Scientist: How does a nanobody grip a patch of beta strands where greasy side chains sit among polar groups that water already satisfies? The target is sporulation protein YabP from a Clostridiales bacterium.

Its sequence is: MEQNLNHGLKIEYGQGLTATAVTDVISFNDREVRVALNGGKRLHVFGENLKISGFNKQSGELRLSGFITAIKYLAQSVSAVKKLFK

The starting nanobody is: QVQLVESGGGSVQAGGSLRLSCAASGSTDNILMAGWFRQAPGKEREGVAALSLVLGKTYYADSVKGRFTVSLDNAKNTVYLQMNSLKPEDTALYYCAASSTLGTGLLRPKDYDYWGQGTQVTVSA

The two are predicted to dock like this:
Amino acid sequence: MEQNLNHGLKIEYGQGLTATAVTDVISFNDREVRVALNGGKRLHVFGENLKISGFNKQSGELRLSGFITAIKYLAQSVSAVKKLFK
Amino acid sequence: QVQLVESGGGSVQAGGSLRLSCAASGSTDNILMAGWFRQAPGKEREGVAALSLVLGKTYYADSVKGRFTVSLDNAKNTVYLQMNSLKPEDTALYYCAASSTLGTGLLRPKDYDYWGQGTQVTVSA
């Protein structure tokens, strides 16, 4: 059930953000977080004083604290297994 | 809440080895980092080794790099510290710590929410 949730993003200016349908945290530091989303897309979060304040892999919920300055969605960079879908 | 219980401390001669264990119980699904800290008499508590459970990366104080190894057994909710080539200056009370927040200061005691009671390690010359 929770694995099929659509991706959502809630930003509270100056406080942080919550993202859903997150499958993995690819990289993290206090200025940048890169995450994988359900369906193979990637989300790139930029900010200041970033911390991960919660990550539940079962629910796919990610919480960041800190000041968010930008977000970017990136297309899947590699599509290696296309025979699984028709 | 999370409870942390250390074990494996003791006395050893210089050059010896010890393996510390830290068993975690309670609401451990929310733990994002864990680590080992130590405090010798008259000194401040300092970070020894830590893991990011989100990134799967390990971090070490320069004084123990190459001698100590931190690891995790997910099935047992247990964090280990393998201490090899022990020196008298490693003598200290060793603490396990964990946090539900992941920042960049994995070896800073201030960034940890949960603490064990400590286990004594004594290394004789």

Colleague: It needs to bury nonpolar surface while keeping those polar groups supplied with partners. All structures and outcomes here are computed predictions of the interface, not measurements.

Initially, the binder's Leu32 in CDR1 rests on target Ile52 and Gly54. In CDR2, Val54 meets target Val25, while Leu55 covers target Val25, Ser27 and Phe28. In CDR3, Thr101 lies against target Lys51, and Thr104 against target Asn29 and Asp30. Between them, binder Leu102 contacts target Phe28 and Ile52, forming a backbone-to-backbone hydrogen bond with the latter.

Scientist: What does the paired swap S100H/G103I do to the binder?

Colleague: Predicted affinity falls sharply. Binder Ser100 originally grazes target Ile52, Ser53 and Gly54, and binder Gly103 grazes target Phe28 and Lys51. With both enlarged, no reliable binding arrangement emerges. Crowding is plausible, but neither swap can be blamed alone.

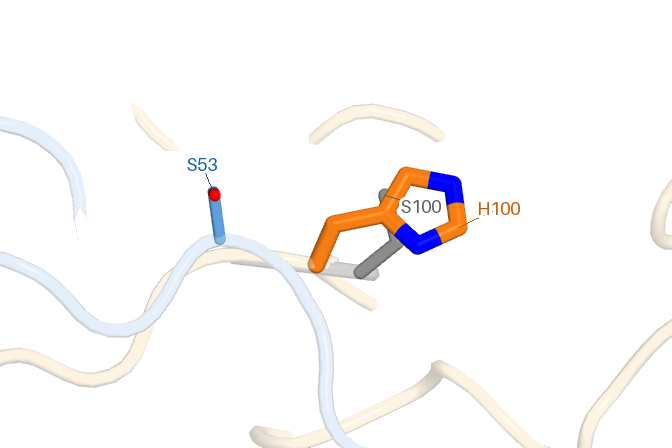
S100H is shown near target Ser53, with the old side chain gray, the new one orange and the target blue. Each close-up shows one of several predicted models, with close polar atoms joined by dashes; the text counts only contacts that most of the models share.

Scientist: What about L32R in CDR1?

Colleague: It is expected to be a far weaker binder. Leucine's contact with target Ile52 and Gly54 gives way to an uncertain placement of the nanobody. A long, charged arginine probably suits that nonpolar surface poorly.

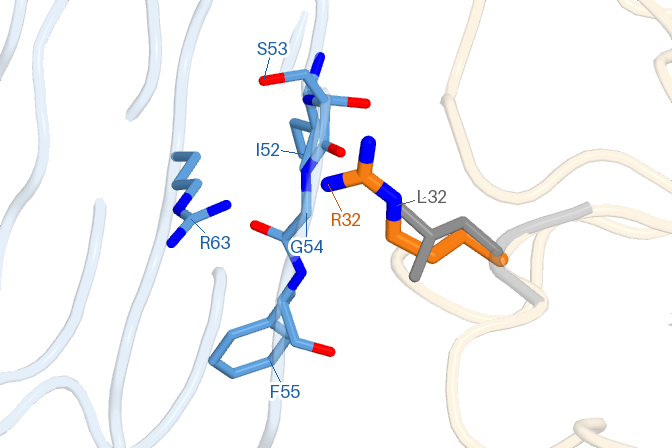
L32R is overlaid on the earlier pose, with target Ile52, Ser53, Gly54, Phe55 and Arg63.

Scientist: And two tryptophans, L55W/L102W?

Colleague: That candidate badly underperforms in silico. Both original leucines touch target Phe28, and with them replaced, the complex cannot be modelled confidently. The broad rings may not fit around that phenylalanine, though their separate effects are unknown.

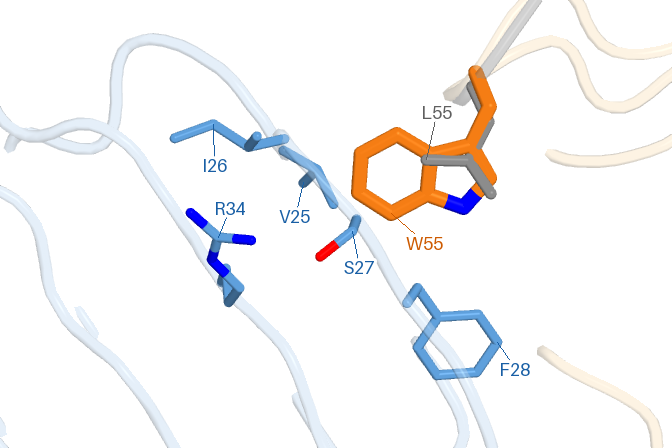
L55W is overlaid on the earlier pose, with target Val25, Ile26, Ser27, Phe28 and Arg34.

Scientist: How does V54L/G103L fare?

Colleague: Predicted affinity is much lower, and there is no dependable pose. Leucine might overfill binder Val54's place against target Val25, or restrict the loop at Gly103, since glycine allows unusual backbone angles. The pair leaves both possibilities open.

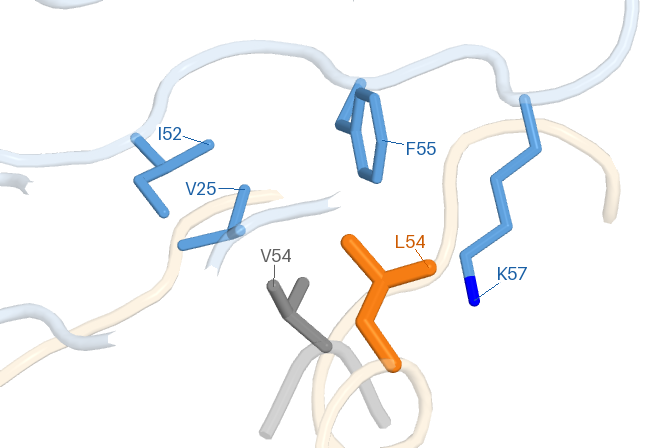
V54L is overlaid on the earlier pose, with target Val25, Ile52, Phe55 and Lys57.

Scientist: What if binder position 32 becomes aromatic, with L32F?

Colleague: That is expected to hurt greatly. Where leucine fits against target Ile52 and Gly54, phenylalanine yields no convincing docking. Hydrophobicity alone seems insufficient, so size and shape probably matter too.

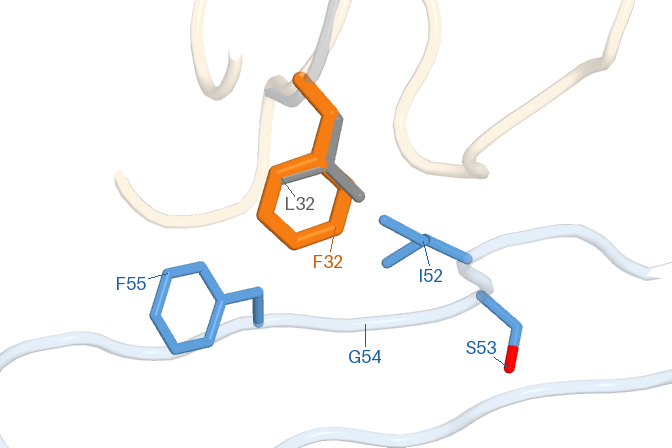
L32F is overlaid on the earlier pose, with target Ile52, Ser53, Gly54 and Phe55.

Scientist: What happens with S100T?

Colleague: Predicted affinity is about the same. Threonine, like serine, only brushes target Ile52, Ser53 and Gly54, so its extra methyl apparently finds little to bury. The starting design remains the running best.

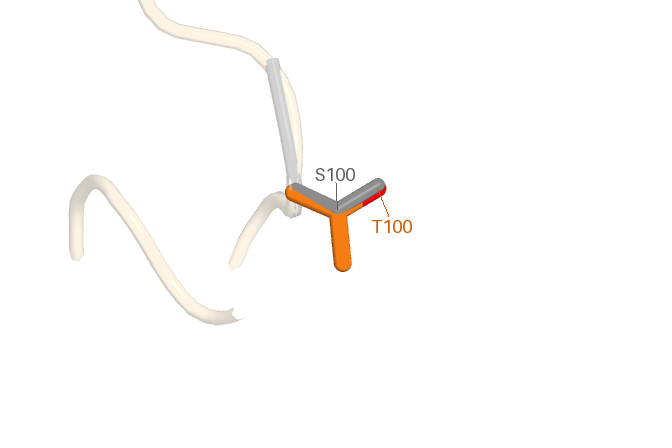
S100T is shown with no target residue near enough to draw.

Scientist: And glutamine in CDR1, L32Q?

Colleague: Predicted affinity falls steeply, and the seating against target Ile52 and Gly54 is no longer assured. Glutamine is near leucine's size but polar. Taken with arginine and phenylalanine, this suggests the position needs both modest bulk and nonpolar character.

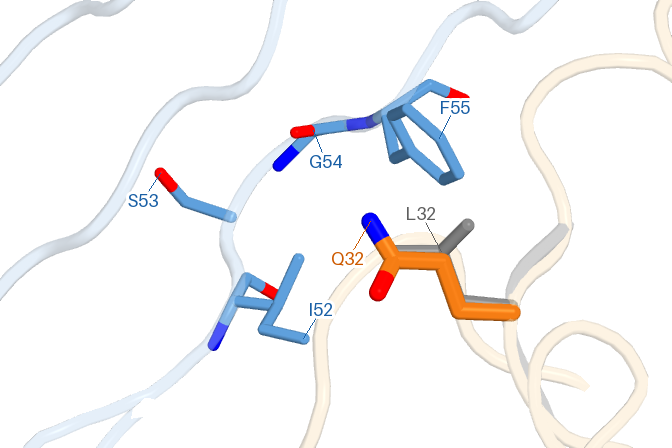
L32Q is overlaid on the earlier pose, with target Ile52, Ser53, Gly54 and Phe55.

Scientist: What does G103R do?

Colleague: Predicted affinity rises, making this the running best. Glycine only skims target Phe28 and Lys51, whereas arginine lies against Lys51, and binder Thr104 gains contact with target Phe28. Arginine and lysine are both positive, so the benefit probably comes from their hydrocarbon stems touching or from the loop shifting. It also shows that glycine is not required here.

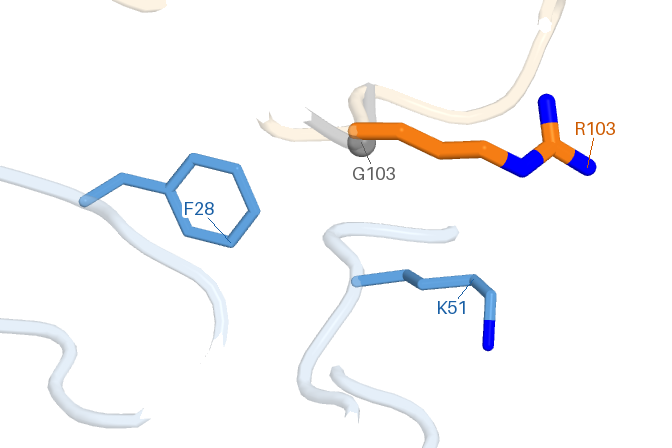
G103R is shown with target Phe28 and Lys51.

Scientist: With Arg103 carried forward, what about L102F?

Colleague: It is expected to be a much weaker binder. Leucine contacts target Phe28 and Ile52 and makes the backbone hydrogen bond, but phenylalanine leaves the pose unresolved. Its rigid ring may keep the two backbones from lining up.

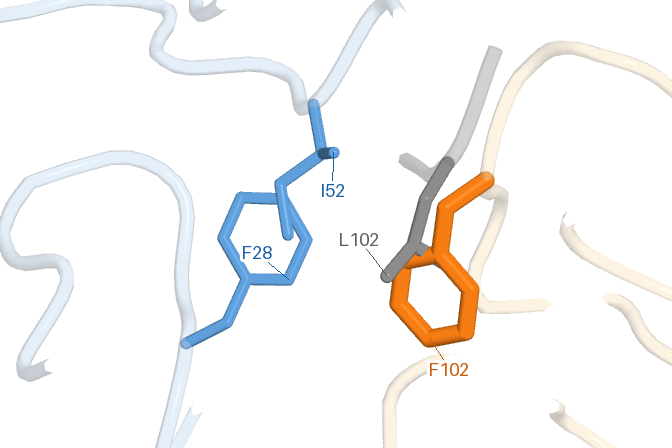
L102F is shown with target Phe28 and Ile52.

Scientist: And removing that side chain, with L102G?

Colleague: Predicted affinity is far lower, again without a trustworthy pose. Glycine keeps the backbone groups that bond to target Ile52 but has no side chain to bury. Since both larger and smaller residues fare badly, leucine's fit probably holds that bond in place.

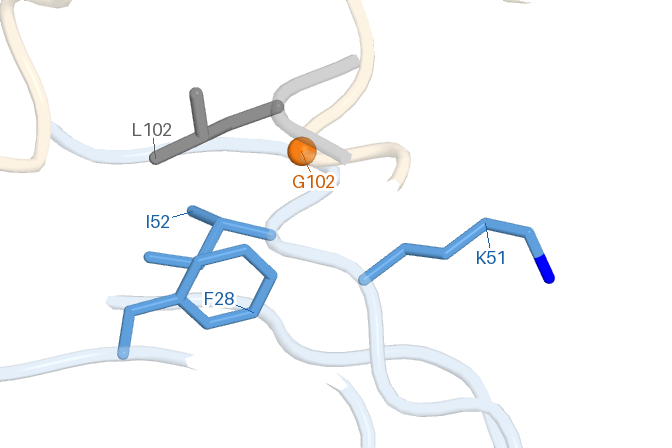
L102G is overlaid on the earlier pose, with target Phe28, Lys51 and Ile52.

Scientist: How does T104A compare?

Colleague: It outperforms the running best in silico and takes its place. Alanine keeps threonine's contacts with target Asn29 and Asp30 but gives up Phe28. Losing a contact doesn't explain the gain, though a smaller side chain may let the loop settle more easily.

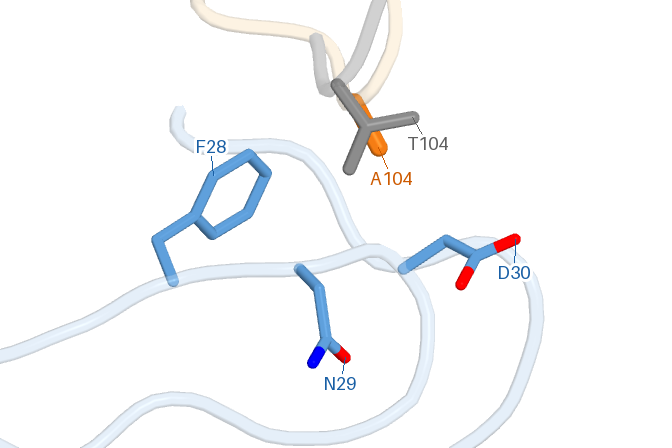
T104A is shown with target Phe28, Asn29 and Asp30.

Scientist: What about A104Y at the same position?

Colleague: That is expected to hurt, so alanine stays. Tyrosine touches the same target residues, Asn29 and Asp30. Its ring finds no new partner and may be awkward to accommodate beside this polar stretch.

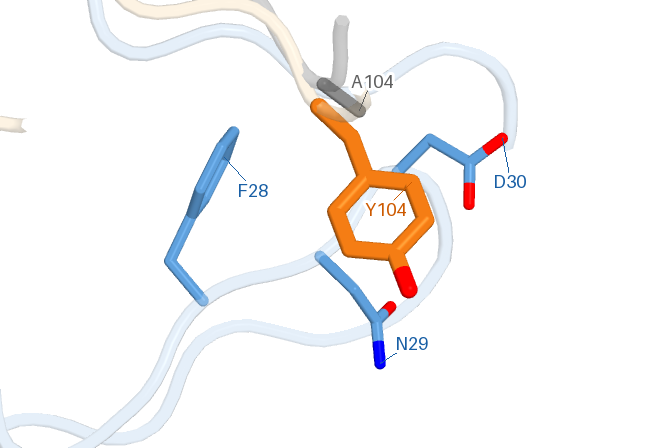
A104Y is shown with target Phe28, Asn29 and Asp30.

Scientist: What does T101I change?

Colleague: Predicted affinity hardly moves, and threonine is retained. Both residues lean on target Lys51, and both branch at the beta carbon, next to the backbone. Threonine's hydroxyl therefore looks dispensable.

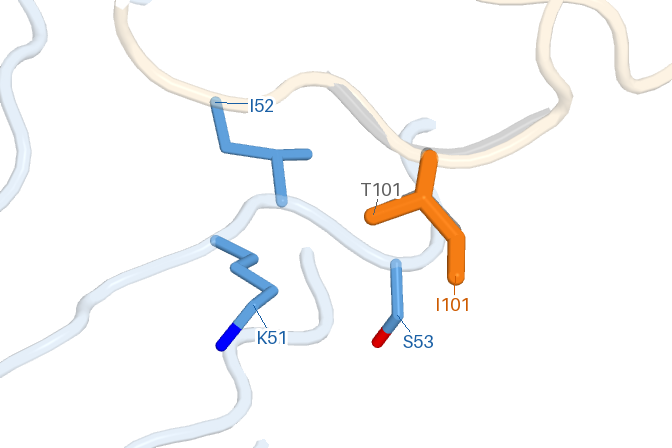
T101I is shown with target Lys51, Ile52 and Ser53.

Scientist: And T101M?

Colleague: It underperforms severely in silico. The pose that sets threonine against target Lys51 becomes unreliable. Methionine is long and unbranched, so the contrast with isoleucine suggests that a compact, branched shape matters more here than polarity.

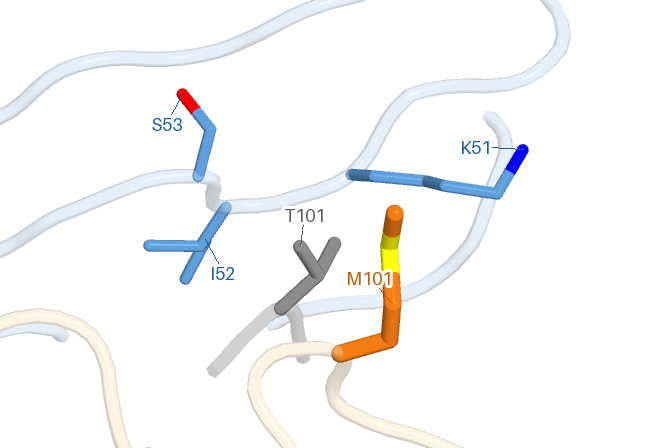
T101M is shown with target Lys51, Ile52 and Ser53.

Scientist: What about S52N, in the binder's CDR2?

Colleague: Predicted affinity is essentially unchanged. Neither serine nor asparagine makes lasting contact with the target, which may be why. The swap is not carried forward.

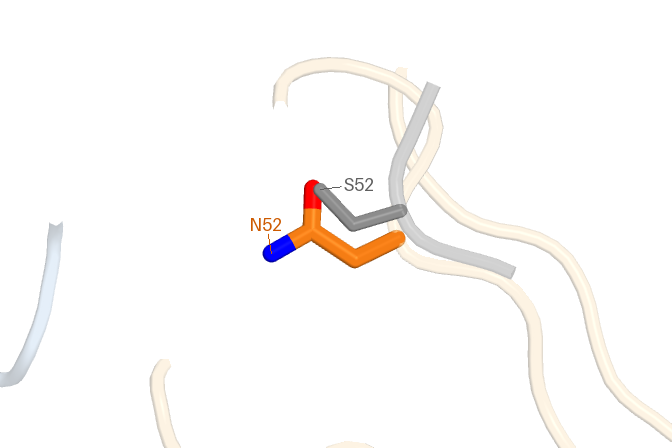
S52N is shown with no target residue near enough to draw.

Scientist: How does L55V do?

Colleague: It comes out about level in silico, so leucine stays. In the running best, Leu55 reaches target Val25 and Ser27, while the shorter valine reaches only Ser27. Binder Ala104 also loses target Asn29. Those particular contacts appear to contribute little.

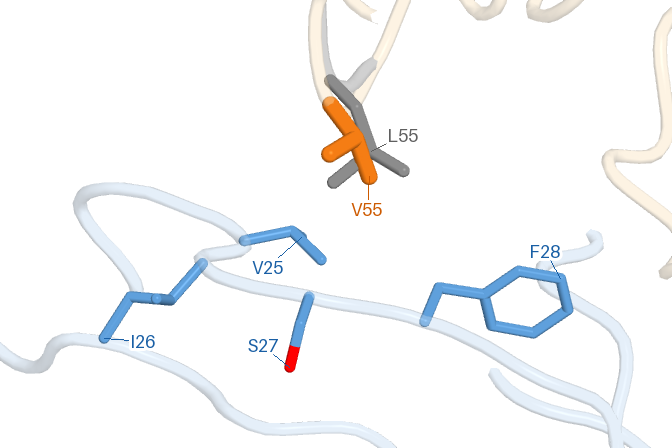
L55V is shown with target Val25, Ile26, Ser27 and Phe28.

Scientist: What happens with R103G/A104S?

Colleague: Predicted affinity falls a long way. Arginine's packing against target Lys51 shrinks to glycine's glancing contact with Phe28 and Lys51. Alanine's hold on target Asn29 and Asp30 becomes serine's light touch on Phe28 and Asp30. This fits arginine's earlier benefit, but serine may share the blame.

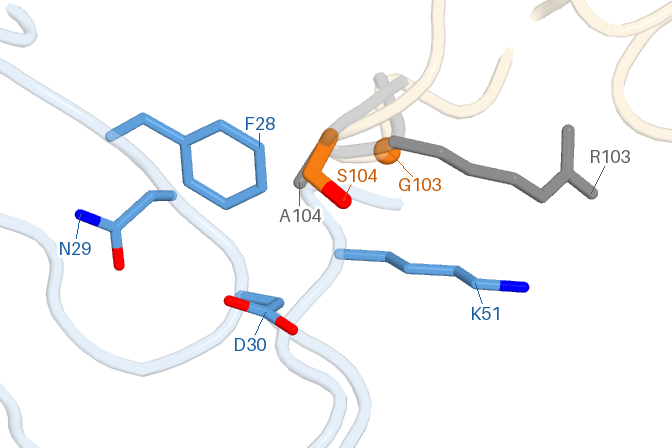
R103G/A104S is shown with target Phe28, Asn29, Asp30 and Lys51.

Scientist: And N30G/D111N, in CDR1 and CDR3?

Colleague: That candidate is expected to be a stronger binder and becomes the running best. Neither position touches the target consistently, before or after, and binder Ala104 loses target Asn29, so the contacts don't explain the result. Glycine's flexibility or the removal of a negative charge might act indirectly, but neither swap is tested alone.

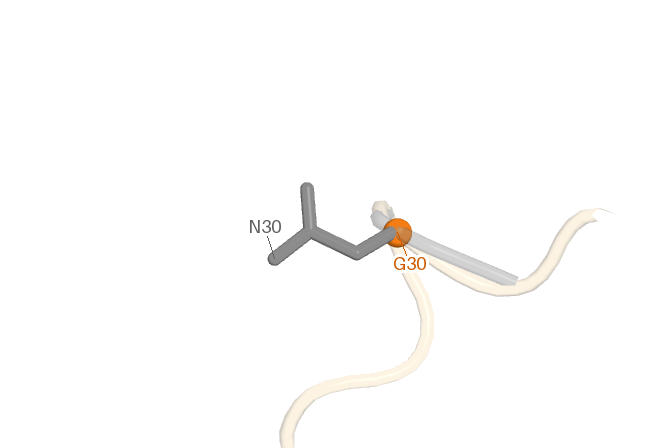
N30G is shown with no target residue near enough to draw.

Scientist: Which design is best overall?

Colleague: The one carrying N30G/G103R/T104A/D111N. Its predicted affinity is far higher than the starting design's, and its interface is modelled with confidence.

Its sequence is: QVQLVESGGGSVQAGGSLRLSCAASGSTDGILMAGWFRQAPGKEREGVAALSLVLGKTYYADSVKGRFTVSLDNAKNTVYLQMNSLKPEDTALYYCAASSTLRAGLLRPKNYDYWGQGTQVTVSA

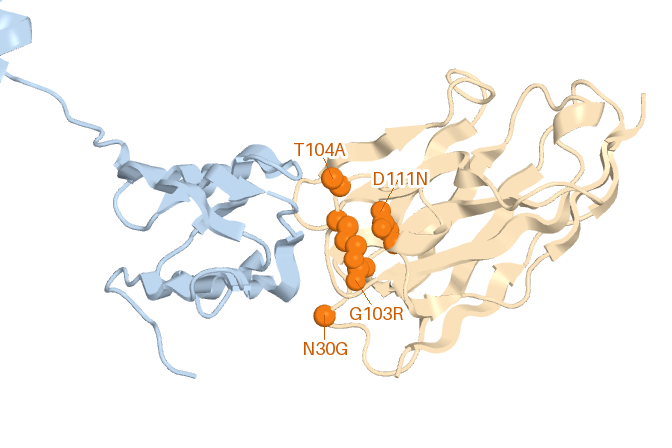
The final complex shows the target in pale blue and the binder in pale orange, with side chains that differ from the start as orange spheres.

Scientist: So what does this target want from a binder?

Colleague: The predictions favor closely fitted, medium-sized aliphatic side chains at the center: binder Leu32 on target Ile52 and Gly54, and binder Leu102 on target Phe28 and Ile52, with its backbone hydrogen bond. Binder Val54 and Leu55 cover the target strand around Val25 and Ser27, with valine tolerated in place of that leucine.

Beside target Lys51, they favor a beta-branched residue at binder position 101 and arginine at 103. Beside target Asp30, they favor a small alanine at binder position 104. Binder Gly30 and Asn111 are favored as a pair, for unclear reasons.

They argue against charged, polar or aromatic replacements for binder Leu32, an aromatic ring or glycine at 102, methionine at 101 and tyrosine at 104. In these models, a side chain's fit counts for more than added hydrophobic bulk.